Q: A phenylalanine on one of the target's helices sits beside a run of acidic residues. The target is a PUB domain-containing protein from Pentapetalae, possibly just one domain of it, and the binder is a 68-residue minibinder.

Target: MAETVPNDVPTPELSTLQTNEPDPDDQEFQRINDTSTAVCNRLLKAVEMLRREVSAMQATSILHTLLKIIRNVIEHPLVEKYKRLRKANPIIERNILNNKAALEILFLVGFSEDVLFDNLGKEDAYLVLKRNDPGLLWLAKSTLESSTGLAC

Starting binder: SELAELRRRRRELRARLARATALASQYYENRGGEDTEEILEFIRRYRRRKMRLIDEYYERLIREAEAQ

How do they meet?

A: Both binder helices close around that residue, target Phe29, and the second also faces target Asp23, Asp25 and Asp26. All structures and binding outcomes here are computed, not measured.

Q: Does L13F/L17A/L23K help or hurt?

A: It hurts badly in the prediction, leaving no reliable pose. Binder Leu13 had rested against target Leu14 and Leu17, and binder Leu23 against target Cys40. Disturbing these nonpolar contacts may be the cause.

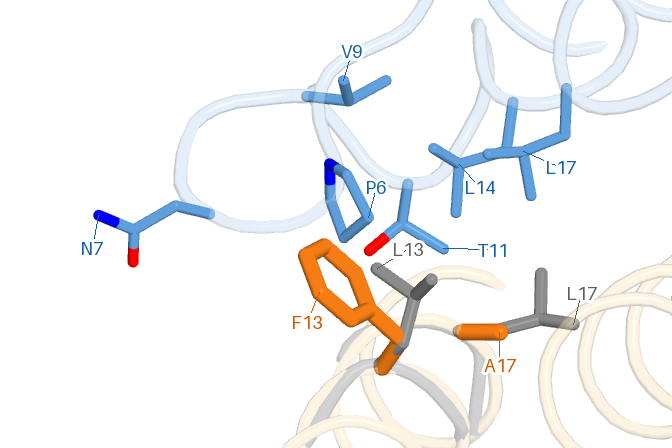
L13F/L17A overlaid on the earlier pose near target Leu14 and Leu17, with old side chains gray, new ones orange and target residues blue. In every panel, a dashed line is a polar contact in that particular model; the text goes by what most predictions agree on, which may be fewer bonds.

Q: Is the starting binder improved by E2V/E5Q/N30H/R49K?

A: It appears so, and this design becomes the running best. Binder His30 adds a hydrogen bond to target Trp138, and binder Gln5 gains one to the backbone of target Asn7, which Val2 grazes. Binder Lys49 keeps arginine's salt bridges to target Asp23 and Asp25 and nestles against the latter. No single mutation can take the credit.

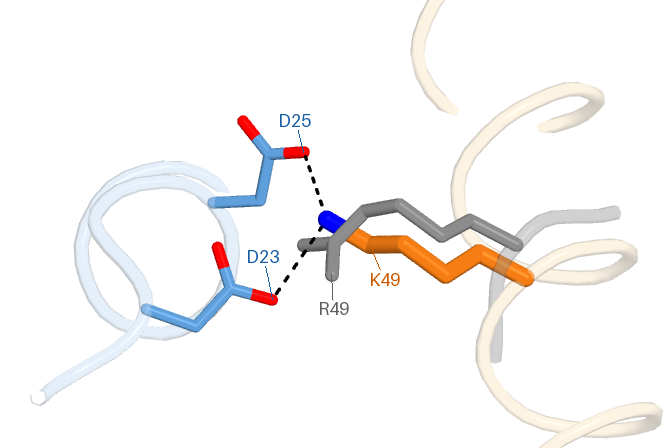
R49K beside target Asp23 and Asp25.

Q: Does R19Q/L23M/K49A improve binding, or is it a liability?

A: It's a major predicted liability. The pose shifts, and none of the new side chains holds a steady contact. Alanine cannot form binder Lys49's salt bridges, a plausible cause, though Met23 also loses target Cys40.

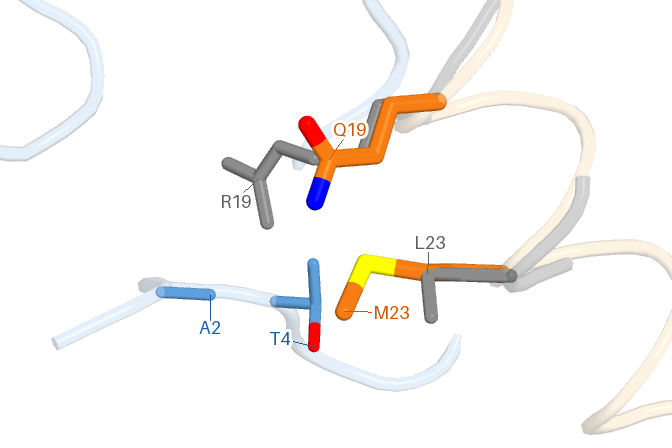
L23M/R19Q near target Alanine 2 and Thr4, with the old binder overlaid on the new pose.

Q: Does L6R/R31D/I54A help or hurt?

A: It hurts predicted binding. Binder Asp31 brings a negative charge close to target Asp133, probably repelling it. Binder Arg6 loses leucine's contact with target Val9, and Ala54 only brushes target Leu17.

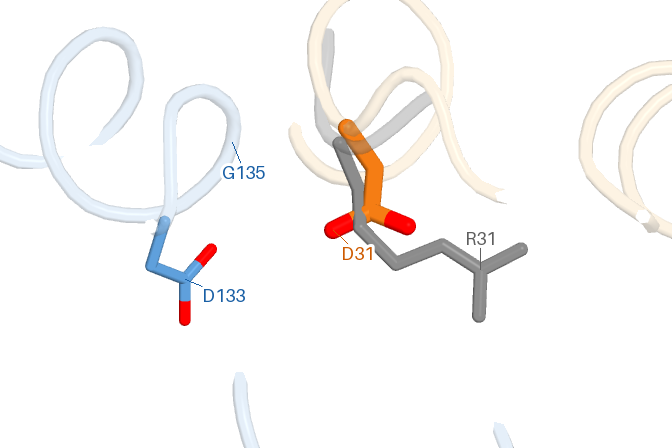
R31D near target Asp133 and Gly135.

Q: Is the running best improved by R9Q/L23R/Q26G?

A: It appears so in the prediction, and these mutations carry forward too. Binder Arg23 lies along both target Cys40 and Leu139, while Gly26 gives up glutamine's contact with Leu139 and hydrogen bond to target Ser142. Binder Gln9 settles against target Thr11 and Pro12, and binder Glu12 takes over hydrogen bonding to Thr11. Glycine may make room for arginine, but neither is tested alone.

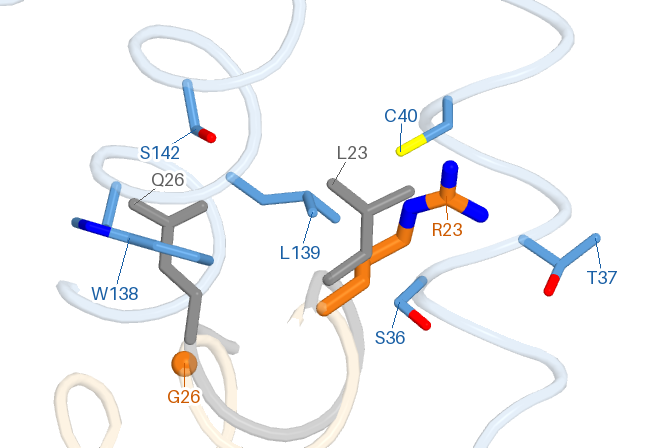
L23R/Q26G near target Cys40, Trp138, Leu139 and Ser142.

Q: Does E12R/Y28R/R31Y improve binding, or is it a liability?

A: It's a severe liability, as modelled. Binder Glu12 had hydrogen bonded to target Thr11, and binder Tyr28 had covered target Ile32 and bonded to its backbone. Neither arginine finds a lasting partner, and binder Tyr31 merely skims the target.

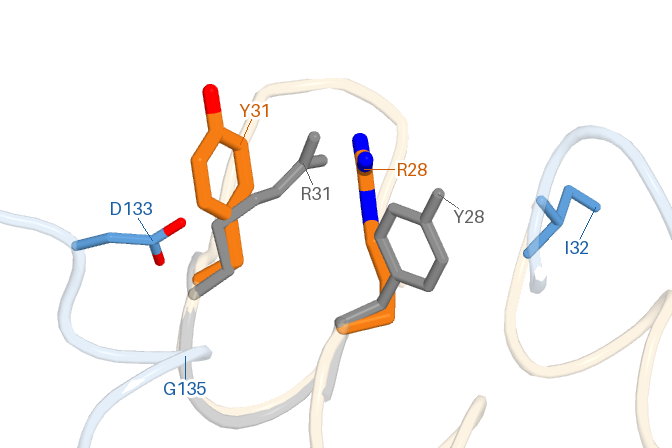
R31Y/Y28R near target Ile32, Asp133 and Gly135.

Q: Does Y27L/K49L/Y57F help or hurt?

A: It's predicted to hurt greatly, with no dependable pose. Leucine can supply neither binder Tyr27's hydrogen bond to target Asp133 nor binder Lys49's salt bridges. These seem likelier causes than Y57F, which keeps a ring for target Leu17.

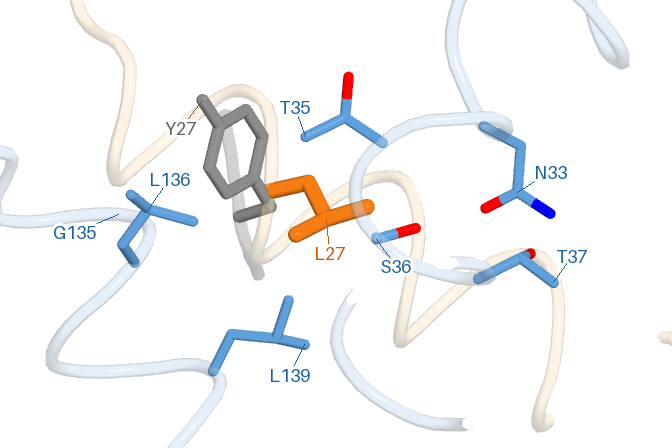
Y27L overlaid on the earlier pose near target Gly135 and Leu136.

Q: Is the running best improved by E12Q/I43M/K49M/K50P?

A: It appears not; predicted binding worsens sharply and the pose becomes uncertain. Binder Lys49 and Lys50 had together paired with target Asp23, Asp25 and Asp26. Both charges vanish, and proline may also distort the helix.

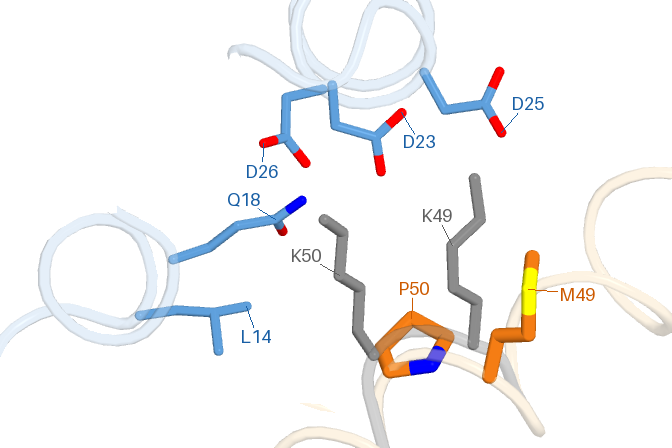
K50P/K49M overlaid on the earlier pose near target Asp23, Asp25 and Asp26.

Q: Does Q5L/Y27D/I39R/I54M improve binding, or is it a liability?

A: It's a large predicted liability, and no convincing pose emerges. Binder Tyr27's ring had lain across target Gly135 and Leu136. Aspartate removes that cover and would put a like charge near target Asp133, though the other mutations may contribute.

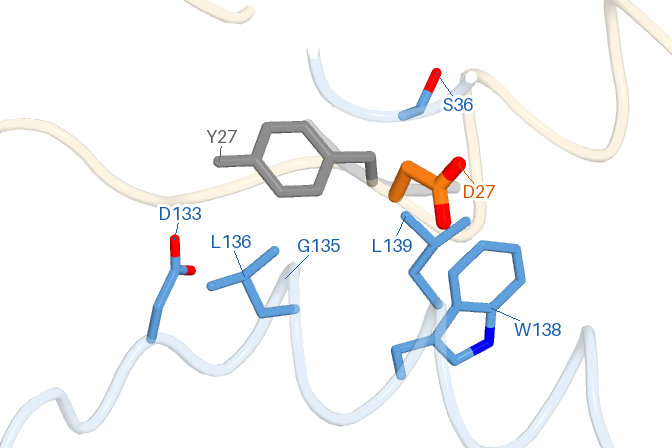
Y27D overlaid on the earlier pose near target Asp133, Gly135 and Leu136.

Q: Does R16K/R31K/Y46E help or hurt?

A: It hurts heavily in the model, which cannot place the binder confidently. Binder Tyr46 had leaned on target Phe29 and hydrogen bonded to Asp26. Glutamate beside that acidic patch is a likelier culprit than the conservative lysine swaps.

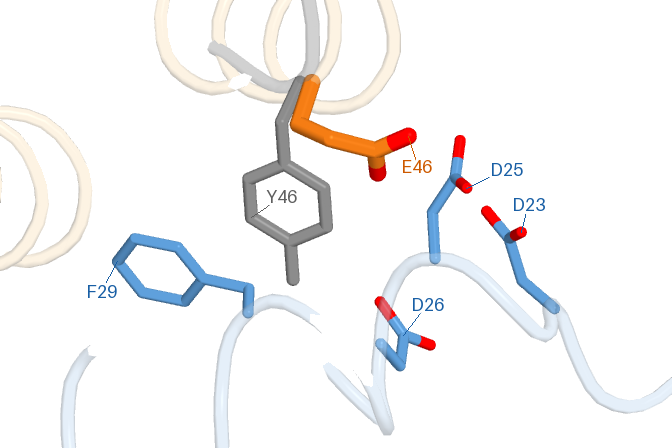
Y46E overlaid on the earlier pose near target Asp25, Asp26 and Phe29.

Q: Is the running best improved by R16F/H30R/F42V/I43A?

A: It appears not; computed binding is far weaker. Binder Val42 no longer reaches target Asp25, and Ala43 loses target Ile32, so the smaller side chains probably leave the core underfilled. Binder Phe16 trades target Thr11 for Leu14, while Arg30 stays against target Trp138.

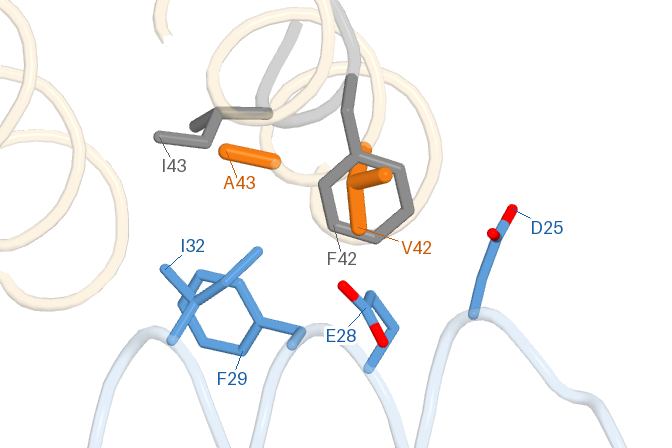
F42V/I43A near target Asp25, Glu28, Phe29 and Ile32.

Q: Does I39K/K50R/L53R improve binding, or is it a liability?

A: It's a predicted liability, despite new salt bridges from binder Lys39 to target Glu28 and from binder Arg53 to target Asp23 and Asp26. Binder Arg50 loses lysine's links to target Gln18 and Asp23, and leucine's contacts with target Leu17 and Gln18 go too. Extra charge apparently doesn't compensate.

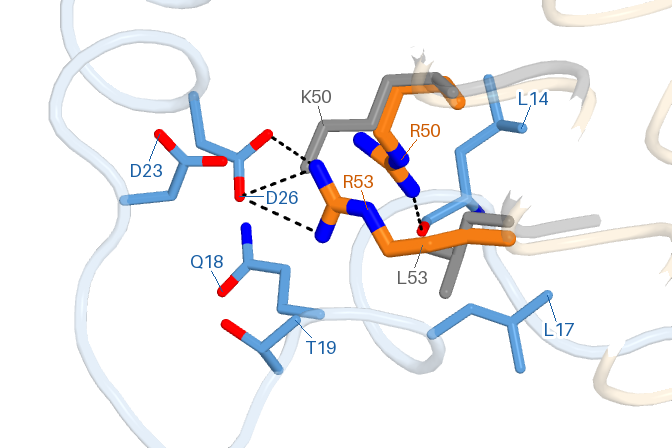
K50R/L53R near target Leu17, Gln18, Asp23 and Asp26.

Q: Does L13I/A20G/Y27W help or hurt?

A: It hurts, by the prediction. Binder Trp27 spreads over more of the target but lacks tyrosine's hydrogen bond to target Asp133. Binder Gly20 scarcely reaches target Phe29, and Ile13 swaps target Thr11 for Leu14. Any of these could matter.

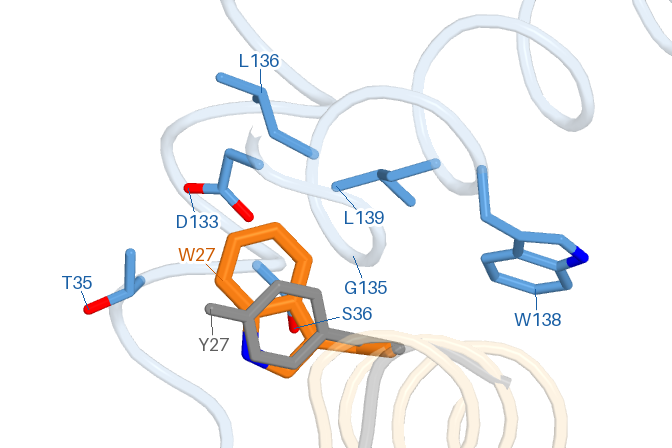
Y27W near target Asp133, Gly135, Leu136 and Leu139.

Q: Is the running best improved by R23K/G26Y/R45P?

A: It appears not; modelled binding falls steeply, with no trustworthy pose. Lysine may fit target Cys40 and Leu139 less well than binder Arg23, and tyrosine could crowd target Trp138. Binder Arg45 had no stable contact, but proline there could kink the helix.

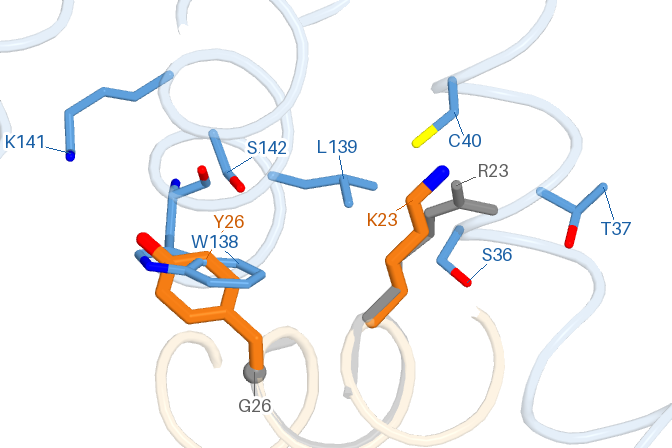
R23K/G26Y overlaid on the earlier pose near target Cys40, Trp138 and Leu139.

Q: Does R16N/Y28F/I43T/Y46W improve binding, or is it a liability?

A: It's an expected liability. Binder Trp46 retains contact with target Phe29 and the hydrogen bond to Asp26. However, binder Phe28 lacks the hydroxyl that bonded to target Ile32's backbone, Thr43 withdraws from Ile32, and Asn16 leaves target Thr11. These losses probably add up.

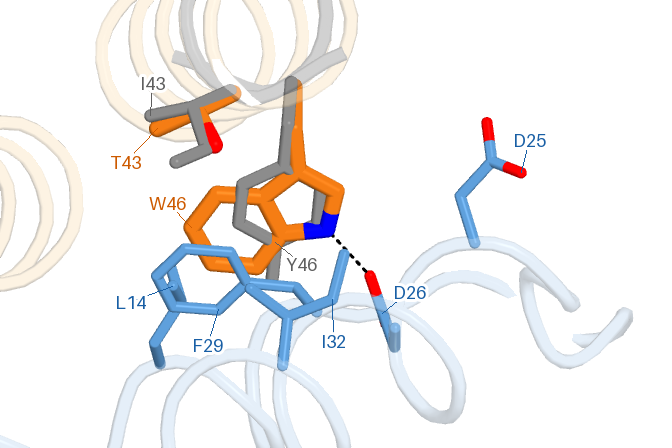
Y46W/I43T near target Asp26, Phe29 and Ile32.

Q: Does I43T/Y46A/K50H help or hurt?

A: It hurts severely in the prediction, and the pose is unresolved. Binder Thr43 and Ala46 offer target Phe29 less surface, while the shorter, mostly neutral His50 is unlikely to replace lysine's salt bridges.

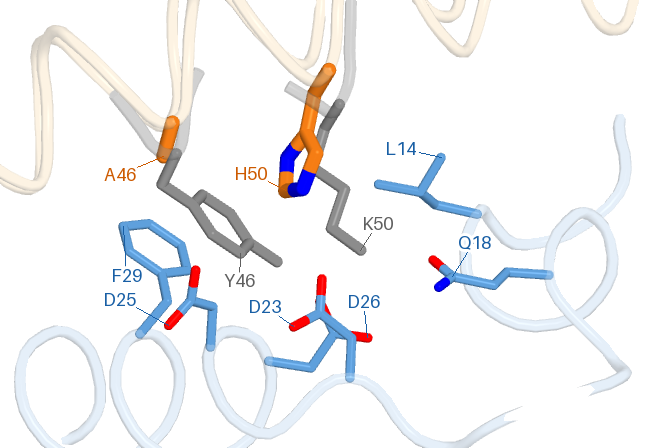
K50H/Y46A overlaid on the earlier pose near target Asp23, Asp26 and Phe29.

Q: Which design is best overall?

A: The one carrying E2V/E5Q/R9Q/L23R/Q26G/N30H/R49K. It is predicted to bind far better than the start, with a confidently modelled interface.

Its sequence: SVLAQLRRQRRELRARLARATARASGYYEHRGGEDTEEILEFIRRYRRKKMRLIDEYYERLIREAEAQ

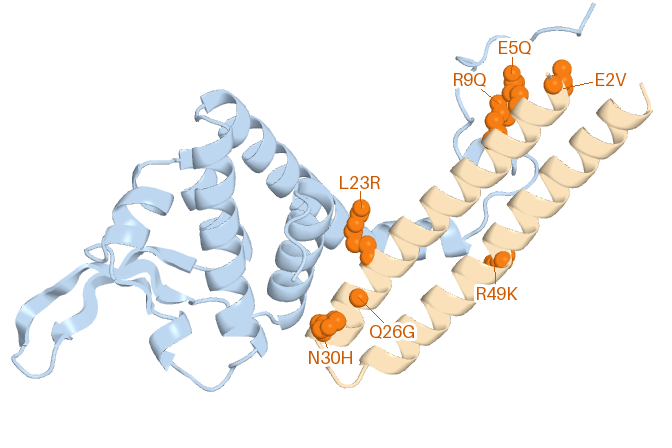
The final complex, with the target pale blue, the binder pale orange and side chains that differ from the start as orange spheres.

Q: What does this target want from a binder?

A: Mutations always come in groups here, so individual roles are inferred. The predictions favor a snug nonpolar core over target Phe29 and Ile32, built from binder Ala20, Ala24, Phe42 and Ile43. They favor tyrosines at binder positions 27, 28 and 46, whose rings cover the surface while their hydroxyls bond to target Asp133, the Ile32 backbone and Asp26. Binder Lys49 and Lys50 suit the acidic patch.

At the edges, they favor binder Arg23 with Gly26 near target Leu139, His30 against target Trp138, Gln9 and Glu12 by target Thr11, and nonpolar side chains at binder 13, 53 and 54 for target Leu14 and Leu17. Avoid shrinking the core, replacing those tyrosines or lysines, placing acids near the target's aspartates, and putting proline in a helix.